Residue replacements in a nanobody designed against a DUF952 protein

The target was a DUF952 domain-containing protein from an Anaerolineae bacterium.

Target sequence: MLYHLISRSQFDGQPADEPYFAASLADEGFIHLSATPQQVAWVAANLYPDVLDLAVLVIDESLLTAPVRYDETPDGVFPHLYGTLDRDAIVAIEPVWAIVAHGGC

Starting nanobody, numbered sequentially along the chain: QVQLQESGGGSVQPGGSLTLSCAASGYTKSIAIEGWFRQAPGKENEGVAAIFLFTSGITYADSVKGRFTISRDNAKDTVYLRMNSLKPEDTAIYYCASFTAGGDIDNSKLYWGQGTQVTVSS

In silico complex, binder last:
């Protein structure tokens, strides 16, 4: 599974019959993903500290139609999706702490 | 050396109350998120409650909202889970966890306690 963080209200405000919109695809050429619960926790704490309705899109990598590449960034090695995110690949929406719980035990 | 020590578990009847404690020590970096998970027999881990320390934001699982309260005593580095109106469905091993955030992913870590058993039975 791969993960993508977004405000729940921003996600719910997007039409369900259109591809998921991420500004980074237009602005940077890829969608930011996380590969592990630890990366999810880091991104939530450091990049989205003021987002009170933060949610996590749970993504089945096998359902993605665009390539995923693990790129080096100043913050670590993160997966980037170089193309559109099909909504069929989004299998769940969960709170950050629920995703961190899956990394436990 | 980071240590998380849970206490306060036990057996209660339905409708009863328990308060769990988690004492934390040995951190060299700031704690960013602290909270509780539970694992019931035959089920996946469930995120029960968390405090996001940078914003003071608090989140609860829908199954416990209005019954459970998370709080933190910063002077003691201790997080609490006050559990009221307990149901048999709340029976689980409860784990304290904390996430320290570094400037990059390699300098961050998730820590777990050993767990404490909570049993709610009539």
């Amino acid at each position: 599974m791969l993960y993508h963080l977004i405000s729940r209200s921003q996600f719910d405000g997007q039409p369900a019959d259109e591809p998921y919109f991420a500004a980074s695809l237009a602005d940077e050429g890829f969608i930011h993903l996380s590969a592990t619960p630890q990366q999810v926790a880091w991104v939530a704490a450091n990049l989205y500290p003021d987002v009170l309705d933060l949610a996590v899109l749970v993504i089945d990598e096998s359902l993605l139609t665009a390539p995923v590449r693990y790129d080096e960034t100043p913050d670590g090695v993160f997966p980037h999706l170089y193309g559109t995110l099909d909504r069929d690949a989004i299998v769940a929406i969960e709170p950050v702490w629920a995703i961190v719980a899956h990394g436990g035990c | 050396q980071v240590q998380l020590q849970e206490s306060g578990g036990g057996s209660v009847q339905p409708g009863g109350s328990l308060t769990l404690s988690c004492a934390a020590s040995g951190y060299t970096k700031s704690i960013a998120i602290e909270g509780w998970f539970r694992q019931a027999p035959g089920k996946e881990n469930e995120g029960v409650a968390a405090i996001f320390l940078f914003t003071s934001g608090i989140t609860y699982a829908d199954s416990v909202k209005g019954r459970f309260t998370i709080s933190r005593d910063n002077a003691k580095d201790t997080v609490y889970l006050r559990m009221n109106s307990l149901k048999p469905e709340d029976t689980a091993i409860y784990y304290c966890a904390s996430f320290t955030a570094g400037g990059d992913i390699d300098n961050s870590k998730l820590y777990w306690g050993q767990g404490t058993q909570v049993t709610v039975s009539s």

All structures and binding outcomes described here were predicted by computation, not measured.

1. The first variant, F54S/G103P, changed binder Phe54 in CDR2, which grazed target Ala45, and Gly103 in CDR3, which grazed target Trp42 and Asp75. Predicted affinity was higher, and the variant became the baseline. Ser54 lay against target Pro49 and hydrogen-bonded to its backbone, while binder Thr55 lost contact with that proline. Pro103 made no new contact, so the gain may have come from the hydrogen bond, a stiffer CDR3, or both.

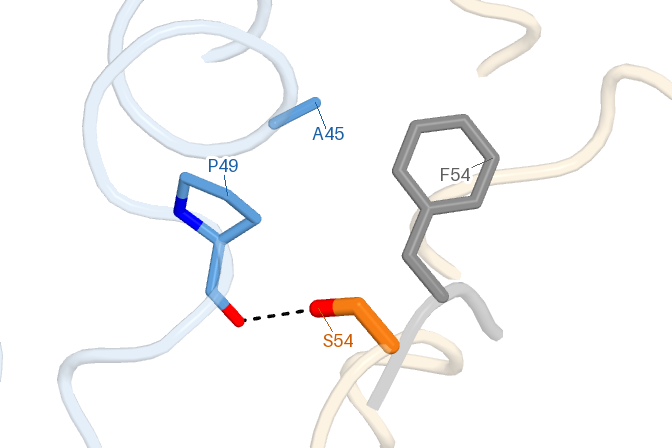
F54S beside target Ala45 and Pro49, with the old side chain in gray, the new one in orange and target residues in blue. In every panel, a dashed line is a polar contact in that particular model; only those that persist from model to model count as bonds in the text.

2. I33V/S54G/P103V shortened Ile33 in CDR1, which rested on target Ala41 and Trp97, removed the hydroxyl bonded to target Pro49, and replaced the proline near target Trp42 and Asp75. The combination was predicted to impair binding severely, and no reliable complex emerged. Lost hydrophobic contact and looser loops were both plausible causes.

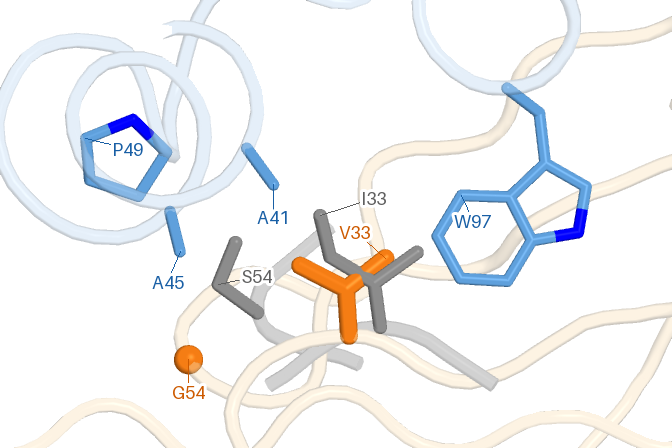
I33V and S54G with target Ala41, Ala45, Pro49 and Trp97.

3. A50E/F52M/L110G altered Ala50 and Phe52 in CDR2 and Leu110 in CDR3, which contacted target Trp97, Val96 and Val100, respectively. Predicted affinity was far lower, with no dependable binding geometry. Placing a charge against the target's tryptophan while removing a leucine side chain probably suited this nonpolar helix poorly.

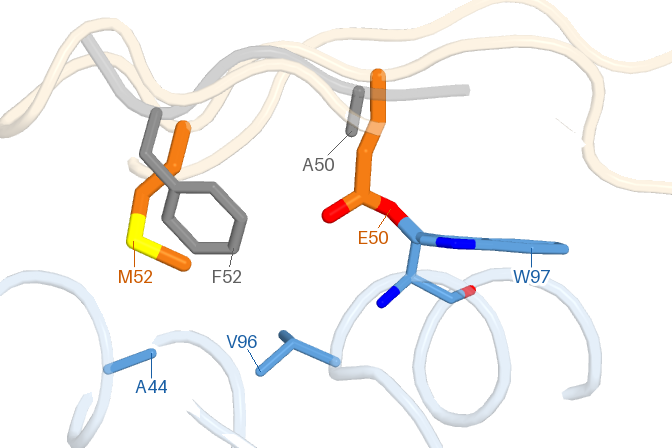
F52M and A50E with target Ala44, Val96 and Trp97.

4. In A32G/T55S/G57V, CDR1 residue Ala32 had brushed target Ala45, while in CDR2 Thr55 had rested on target Asp50 and Leu52 and Gly57 had skimmed Leu52. The replacements were predicted to boost binding and entered the baseline. Ser55 took over from Ser54 the hydrogen bond to the backbone of target Pro49, and Val57 lay against target Asp50 and Leu52. Binder Ile31 and Ile33 reached target Ala45, Phe52 moved from target Val96 to Ala44, and Asp104 lost its backbone bond to target Trp42. Better coverage of the target's helix and adjoining loop may have outweighed the losses.

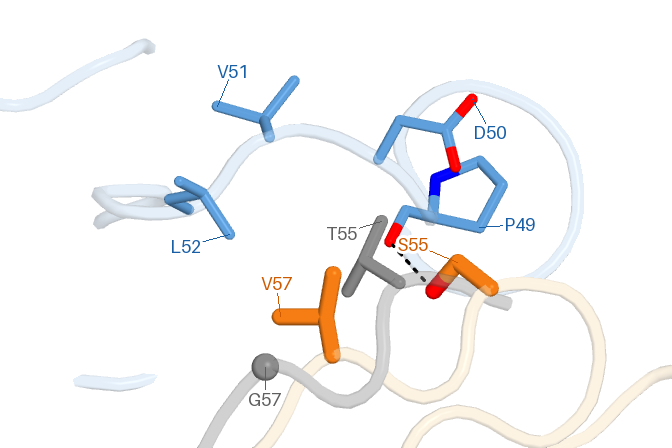
T55S and G57V with target Pro49, Asp50, Val51 and Leu52.

5. V57M/F99L lengthened the side chain touching target Asp50 and Leu52 and replaced Phe99 in CDR3, which lay against target Ala41 and Trp42. Predicted affinity was much lower, and the nanobody could not be placed with confidence. Leucine may have been a poor substitute for a flat ring beside the tryptophan, although the methionine could also have contributed.

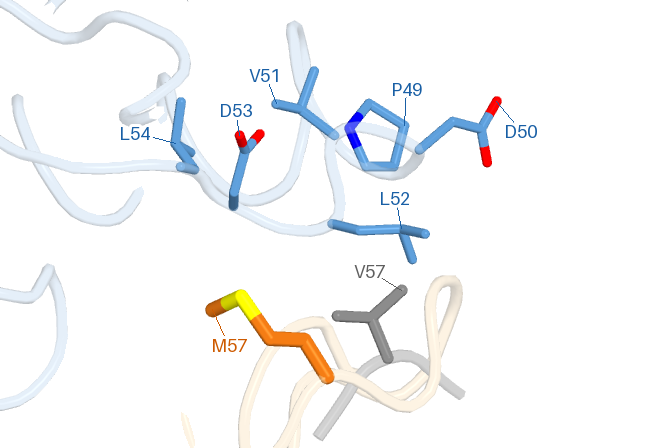
V57M beside the target segment from Pro49 to Leu54.

6. I105P/D106E changed adjacent CDR3 residues. Ile105 had contacted target Gln39, Trp42 and Phe78 and formed a backbone-to-backbone hydrogen bond with Asp75, whereas Asp106 had no stable partner. This pair was predicted to improve binding and was carried forward. Pro105 kept the nonpolar contacts, rested on target Asp75 instead of bonding to it, and made a backbone hydrogen bond with target Gln38. Glu106 only grazed Gln38, and binder Leu110 gained contact with target Cys105. The proline ring plausibly fitted the aromatic surface while restraining the loop.

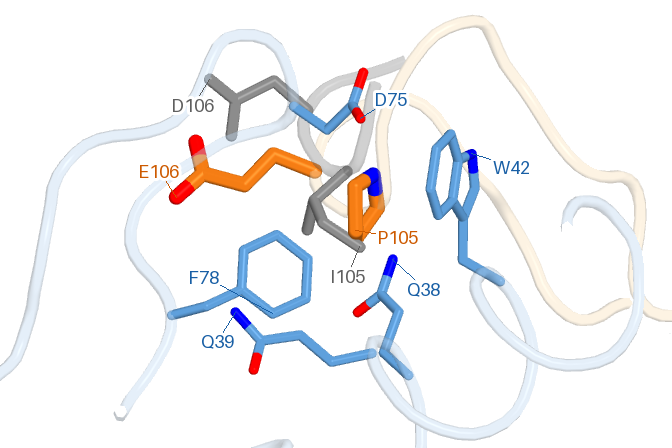
I105P and D106E with target Gln38, Gln39, Trp42, Asp75 and Phe78.

7. L53V/D104T replaced Leu53 in CDR2, which had no lasting target contact, and Asp104 in CDR3, which lay against target Asp75. Predicted affinity was essentially unchanged, and the baseline stood. Val53 stayed out of contact, and Thr104 kept the same partner. Removing a negative charge beside the target's aspartate therefore brought no evident benefit in this pairing.

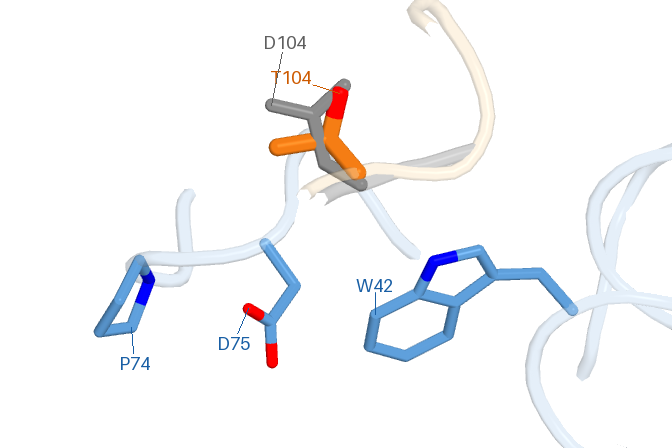
D104T with target Trp42, Pro74 and Asp75.

8. I58T/A101L changed Ile58, a CDR2 residue without steady target contact, and Ala101 in CDR3, which lightly touched target Trp42, Ala45 and Asn46. The variant made little difference to predicted binding and was not adopted. Leu101 settled against target Trp42 and Ala45, and binder Phe99 reached target Gln38, but binder Ile31 lost target Ala45. The gains and the loss may have cancelled.

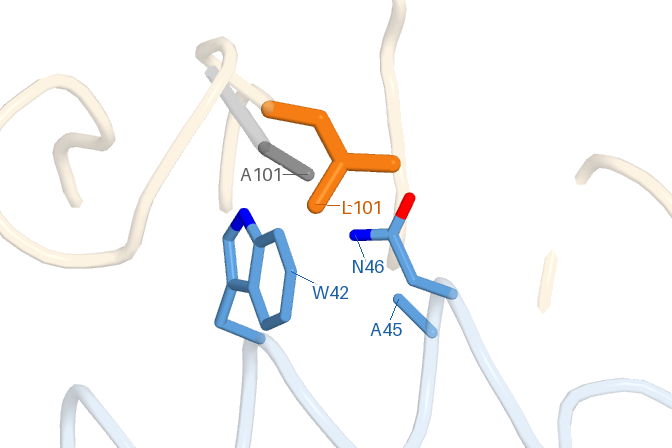
A101L with target Trp42, Ala45 and Asn46.

9. A97W/P105L/L110V altered CDR3 at Ala97, which faced target Trp97, at Pro105, which lay against target Trp42 and Phe78, and at Leu110, which met target Val100 and Cys105. It was predicted to diminish binding greatly and yielded no trustworthy complex. A bulky indole at binder position 97 probably crowded the target's own tryptophan, though the other replacements also disturbed established contacts.

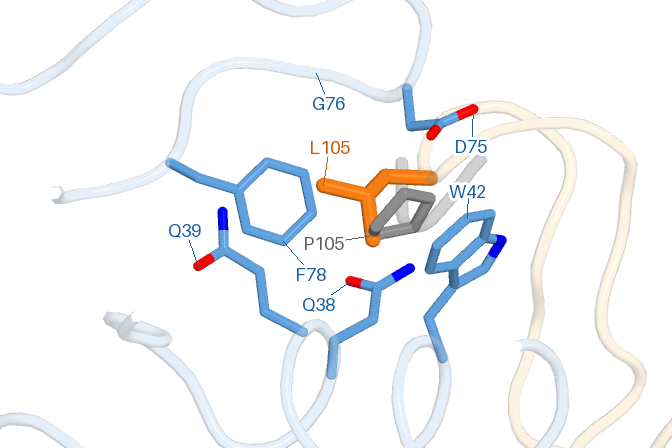
P105L with target Gln38, Gln39, Trp42, Asp75, Gly76 and Phe78.

10. S54G/F99I/P105T replaced Ser54, by then only brushing target Ala45 and Pro49, together with Phe99 and Pro105, which both contacted target Trp42. Predicted affinity was far lower, and the binding mode was unresolved. Exchanging both rings for β-branched side chains may have undone the fit around that tryptophan.

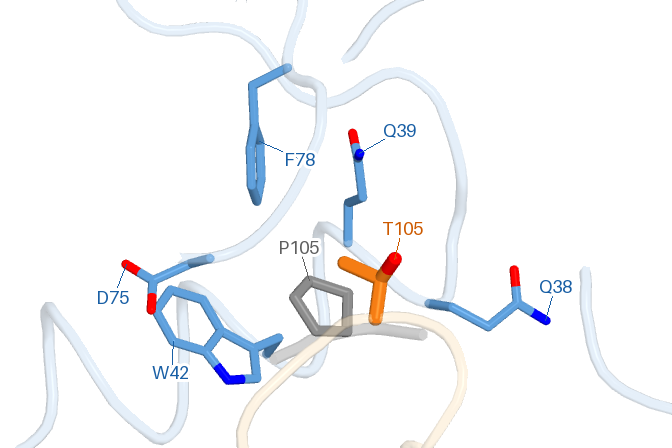
P105T with target Gln38, Gln39, Trp42, Asp75 and Phe78.

11. V57N/L110Y replaced the valine against target Asp50 and Leu52 and the leucine against target Val100 and Cys105. The pair was predicted to impair binding and was set aside. Asn57 hydrogen-bonded to the backbone of target Pro49 and Val51, keeping Leu52 but losing Asp50. Tyr110 touched target Gln38, Val100 and Gly104, and binder Trp112 gained target Gly104 and Cys105. These added contacts did not explain the decline, although burying polar groups carries a desolvation cost that new hydrogen bonds may not repay.

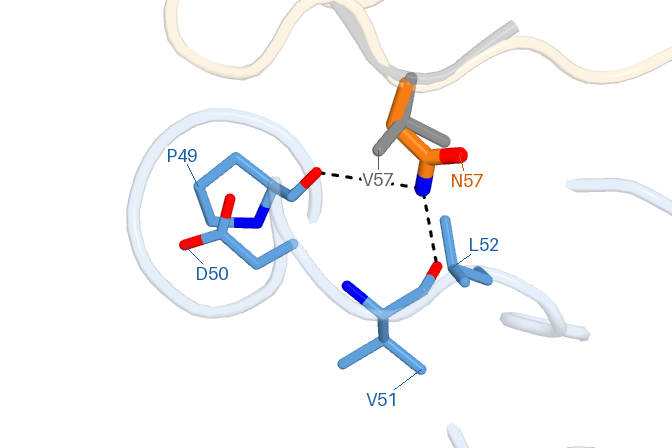
V57N with target Pro49, Asp50, Val51 and Leu52.

12. I33T/A50R changed Ile33, which contacted target Ala45 and Trp97, and Ala50, which also lay against Trp97. The modelled affinity was much lower, and no credible arrangement of the chains appeared. A polar threonine and a long, charged arginine were probably ill suited to the nonpolar surroundings of the target's indole.

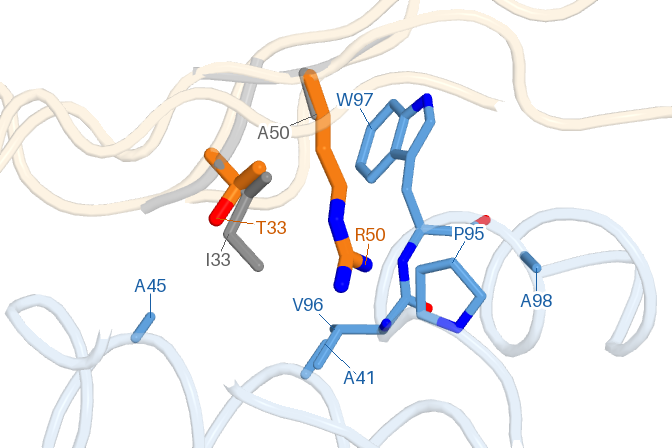
I33T and A50R, overlaid on the baseline pose, with target Ala41, Ala45, Val96 and Trp97.

13. S55A/V57H/A97P removed the hydroxyl bonded to the backbone of target Pro49, replaced the valine against target Asp50 and Leu52, and substituted the alanine facing target Trp97. These changes were predicted to diminish binding sharply, leaving the complex uncertain. Beyond the loss of that hydroxyl, proline could have distorted the strand leading into CDR3.

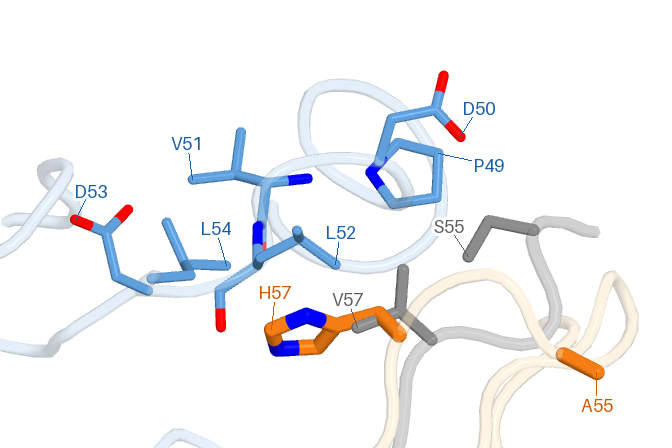
V57H and S55A, overlaid on the baseline pose, beside target Pro49 to Leu54.

14. G32Y/E106H altered Gly32 and Glu106, which only skimmed target Ala45 and Gln38, respectively. Predicted affinity was nevertheless far lower, with no reliable placement of the nanobody. Such faint contacts offered little explanation, but there may have been no room for tyrosine where CDR1 approached the target helix.

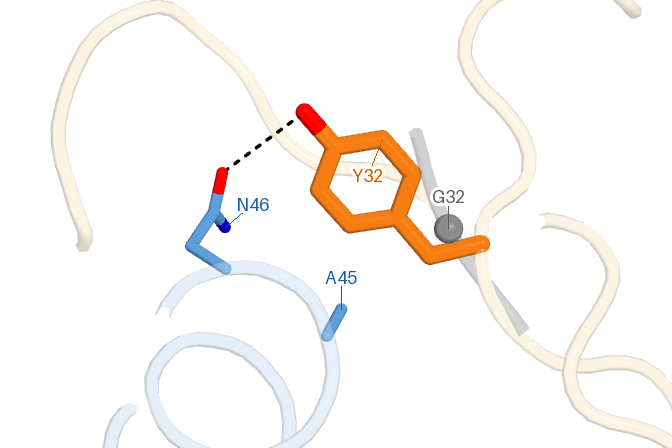
G32Y with target Ala45 and Asn46.

15. A50F/A101W/L110V enlarged the alanine against target Trp97 and the alanine near target Trp42, Ala45 and Asn46, and shortened the leucine touching target Val100 and Cys105. The variant was predicted to impair binding heavily and gave no convincing complex. After the glutamate and arginine variants, this suggested that binder position 50 was restricted by size, although it was never changed alone.

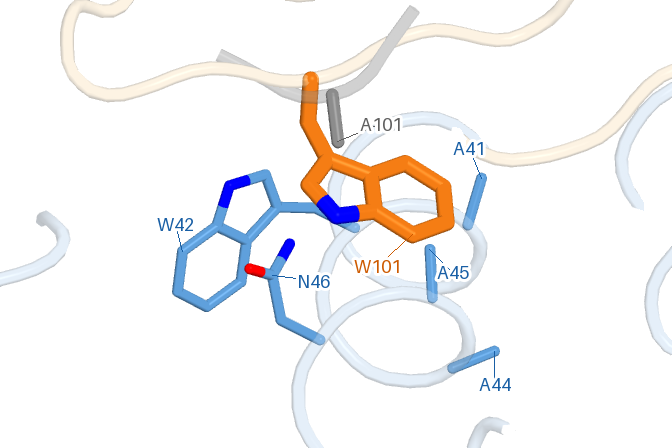
A101W, overlaid on the baseline pose, with target Ala41, Trp42, Ala44, Ala45 and Asn46.

16. K29D/T100V/D104T replaced Lys29 in CDR1 and Thr100 in CDR3, neither in steady contact with the target, and again changed the aspartate beside target Asp75. Predicted affinity was higher, making this the new baseline. Thr104 retained that contact and the other two residues gained none, so the contacts did not account for the improvement. Since D104T had appeared neutral alongside L53V, an indirect effect of binder Asp29 or Val100 on loop shape or charge was possible.

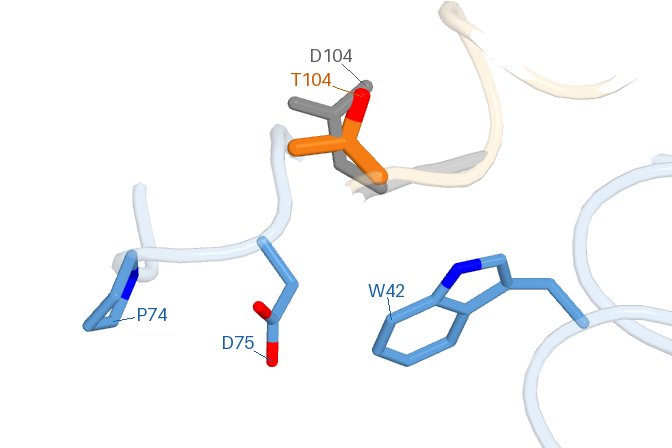
D104T with target Trp42, Pro74 and Asp75.

17. F99L/T104N replaced the phenylalanine against target Ala41 and Trp42 and the threonine against target Asp75. A large fall in affinity was predicted, and the binding geometry became indeterminate. Because binder position 104 had accepted both aspartate and threonine, loss of the aromatic ring was the likelier cause.

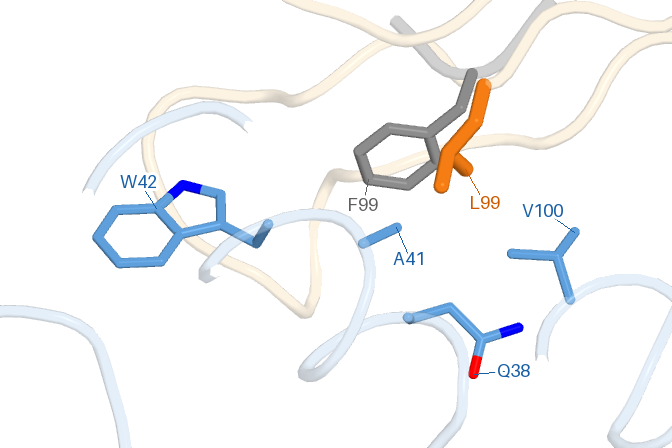
F99L with target Gln38, Ala41, Trp42 and Val100.

18. S54I/A101L/S108L changed Ser54, which brushed target Ala45 and Pro49, Ala101, which brushed target Trp42 and Asn46, and Ser108 in CDR3, which made a backbone hydrogen bond with target Gln38. Together they were predicted to diminish binding markedly, and no dependable complex formed in the model. A101L had been tolerated earlier, so suspicion fell on the bulky replacements for the serines.

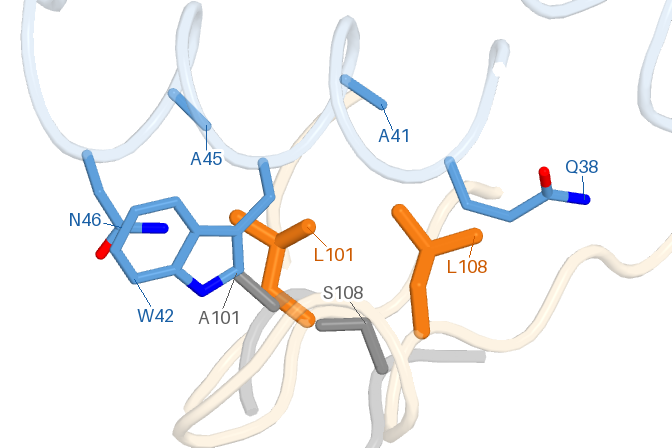
A101L and S108L with target Gln38, Ala41, Trp42, Ala45 and Asn46.

19. F99E/P103G/E106L replaced the phenylalanine against target Ala41 and Trp42, the proline grazing target Trp42 and Asp75, and the glutamate near target Gln38. Predicted affinity was far lower, and the chains found no well-defined arrangement. The starting design had accommodated glycine at position 103, so exchanging an aromatic ring for a charge on a hydrophobic patch seemed the stronger explanation.

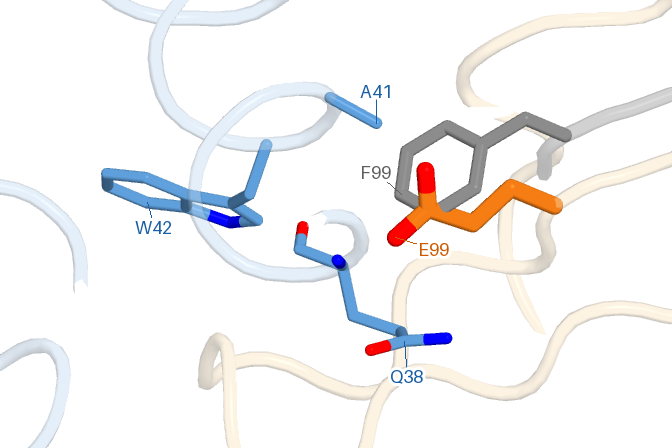
F99E with target Gln38, Ala41 and Trp42.

The best design was variant 16, which carried K29D/A32G/F54S/T55S/G57V/T100V/G103P/D104T/I105P/D106E. Its interface was modelled with confidence, and its predicted affinity was far higher than that of the starting nanobody.

Final sequence: QVQLQESGGGSVQPGGSLTLSCAASGYTDSIGIEGWFRQAPGKENEGVAAIFLSSSVITYADSVKGRFTISRDNAKDTVYLRMNSLKPEDTAIYYCASFVAGPTPENSKLYWGQGTQVTVSS

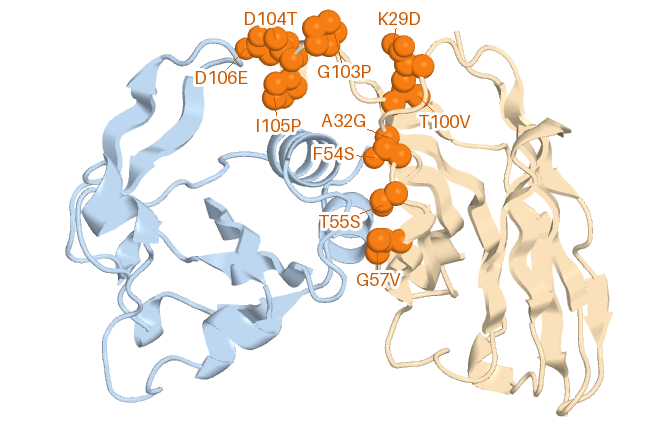
The final complex, with the target in pale blue, the binder in pale orange and side chains that differ from the start as orange spheres.

The predictions favored a close, largely nonpolar fit around two target tryptophans. Target Trp97 was surrounded by binder Ile33, Phe37, Ala50 and Ala97, with hydrogen bonds to the backbone of binder Trp36 and Ala49, while binder Leu110 covered nearby target Val100 and Cys105. Target Trp42 was best served by an aromatic Phe99 and a compact Pro105 in the binder, supported by a backbone bond from Gly102, with Pro105 and Ser108 making backbone bonds to target Gln38. Along the target's Pro49 to Leu52 loop, the favored binder residues were a small hydrogen-bond donor, Ser55, and a modest hydrophobic side chain, Val57.

The predictions disfavored variants that put bulk or charge at binder position 50, replaced Ala97, removed the ring at 99 or 105, shortened Ile33 or Leu110, or placed large side chains at 32 or 57. Binder positions 53, 58 and 104 appeared more permissive, and 101 accepted leucine in one setting. Because every variant combined replacements, these preferences remained inferences about individual positions.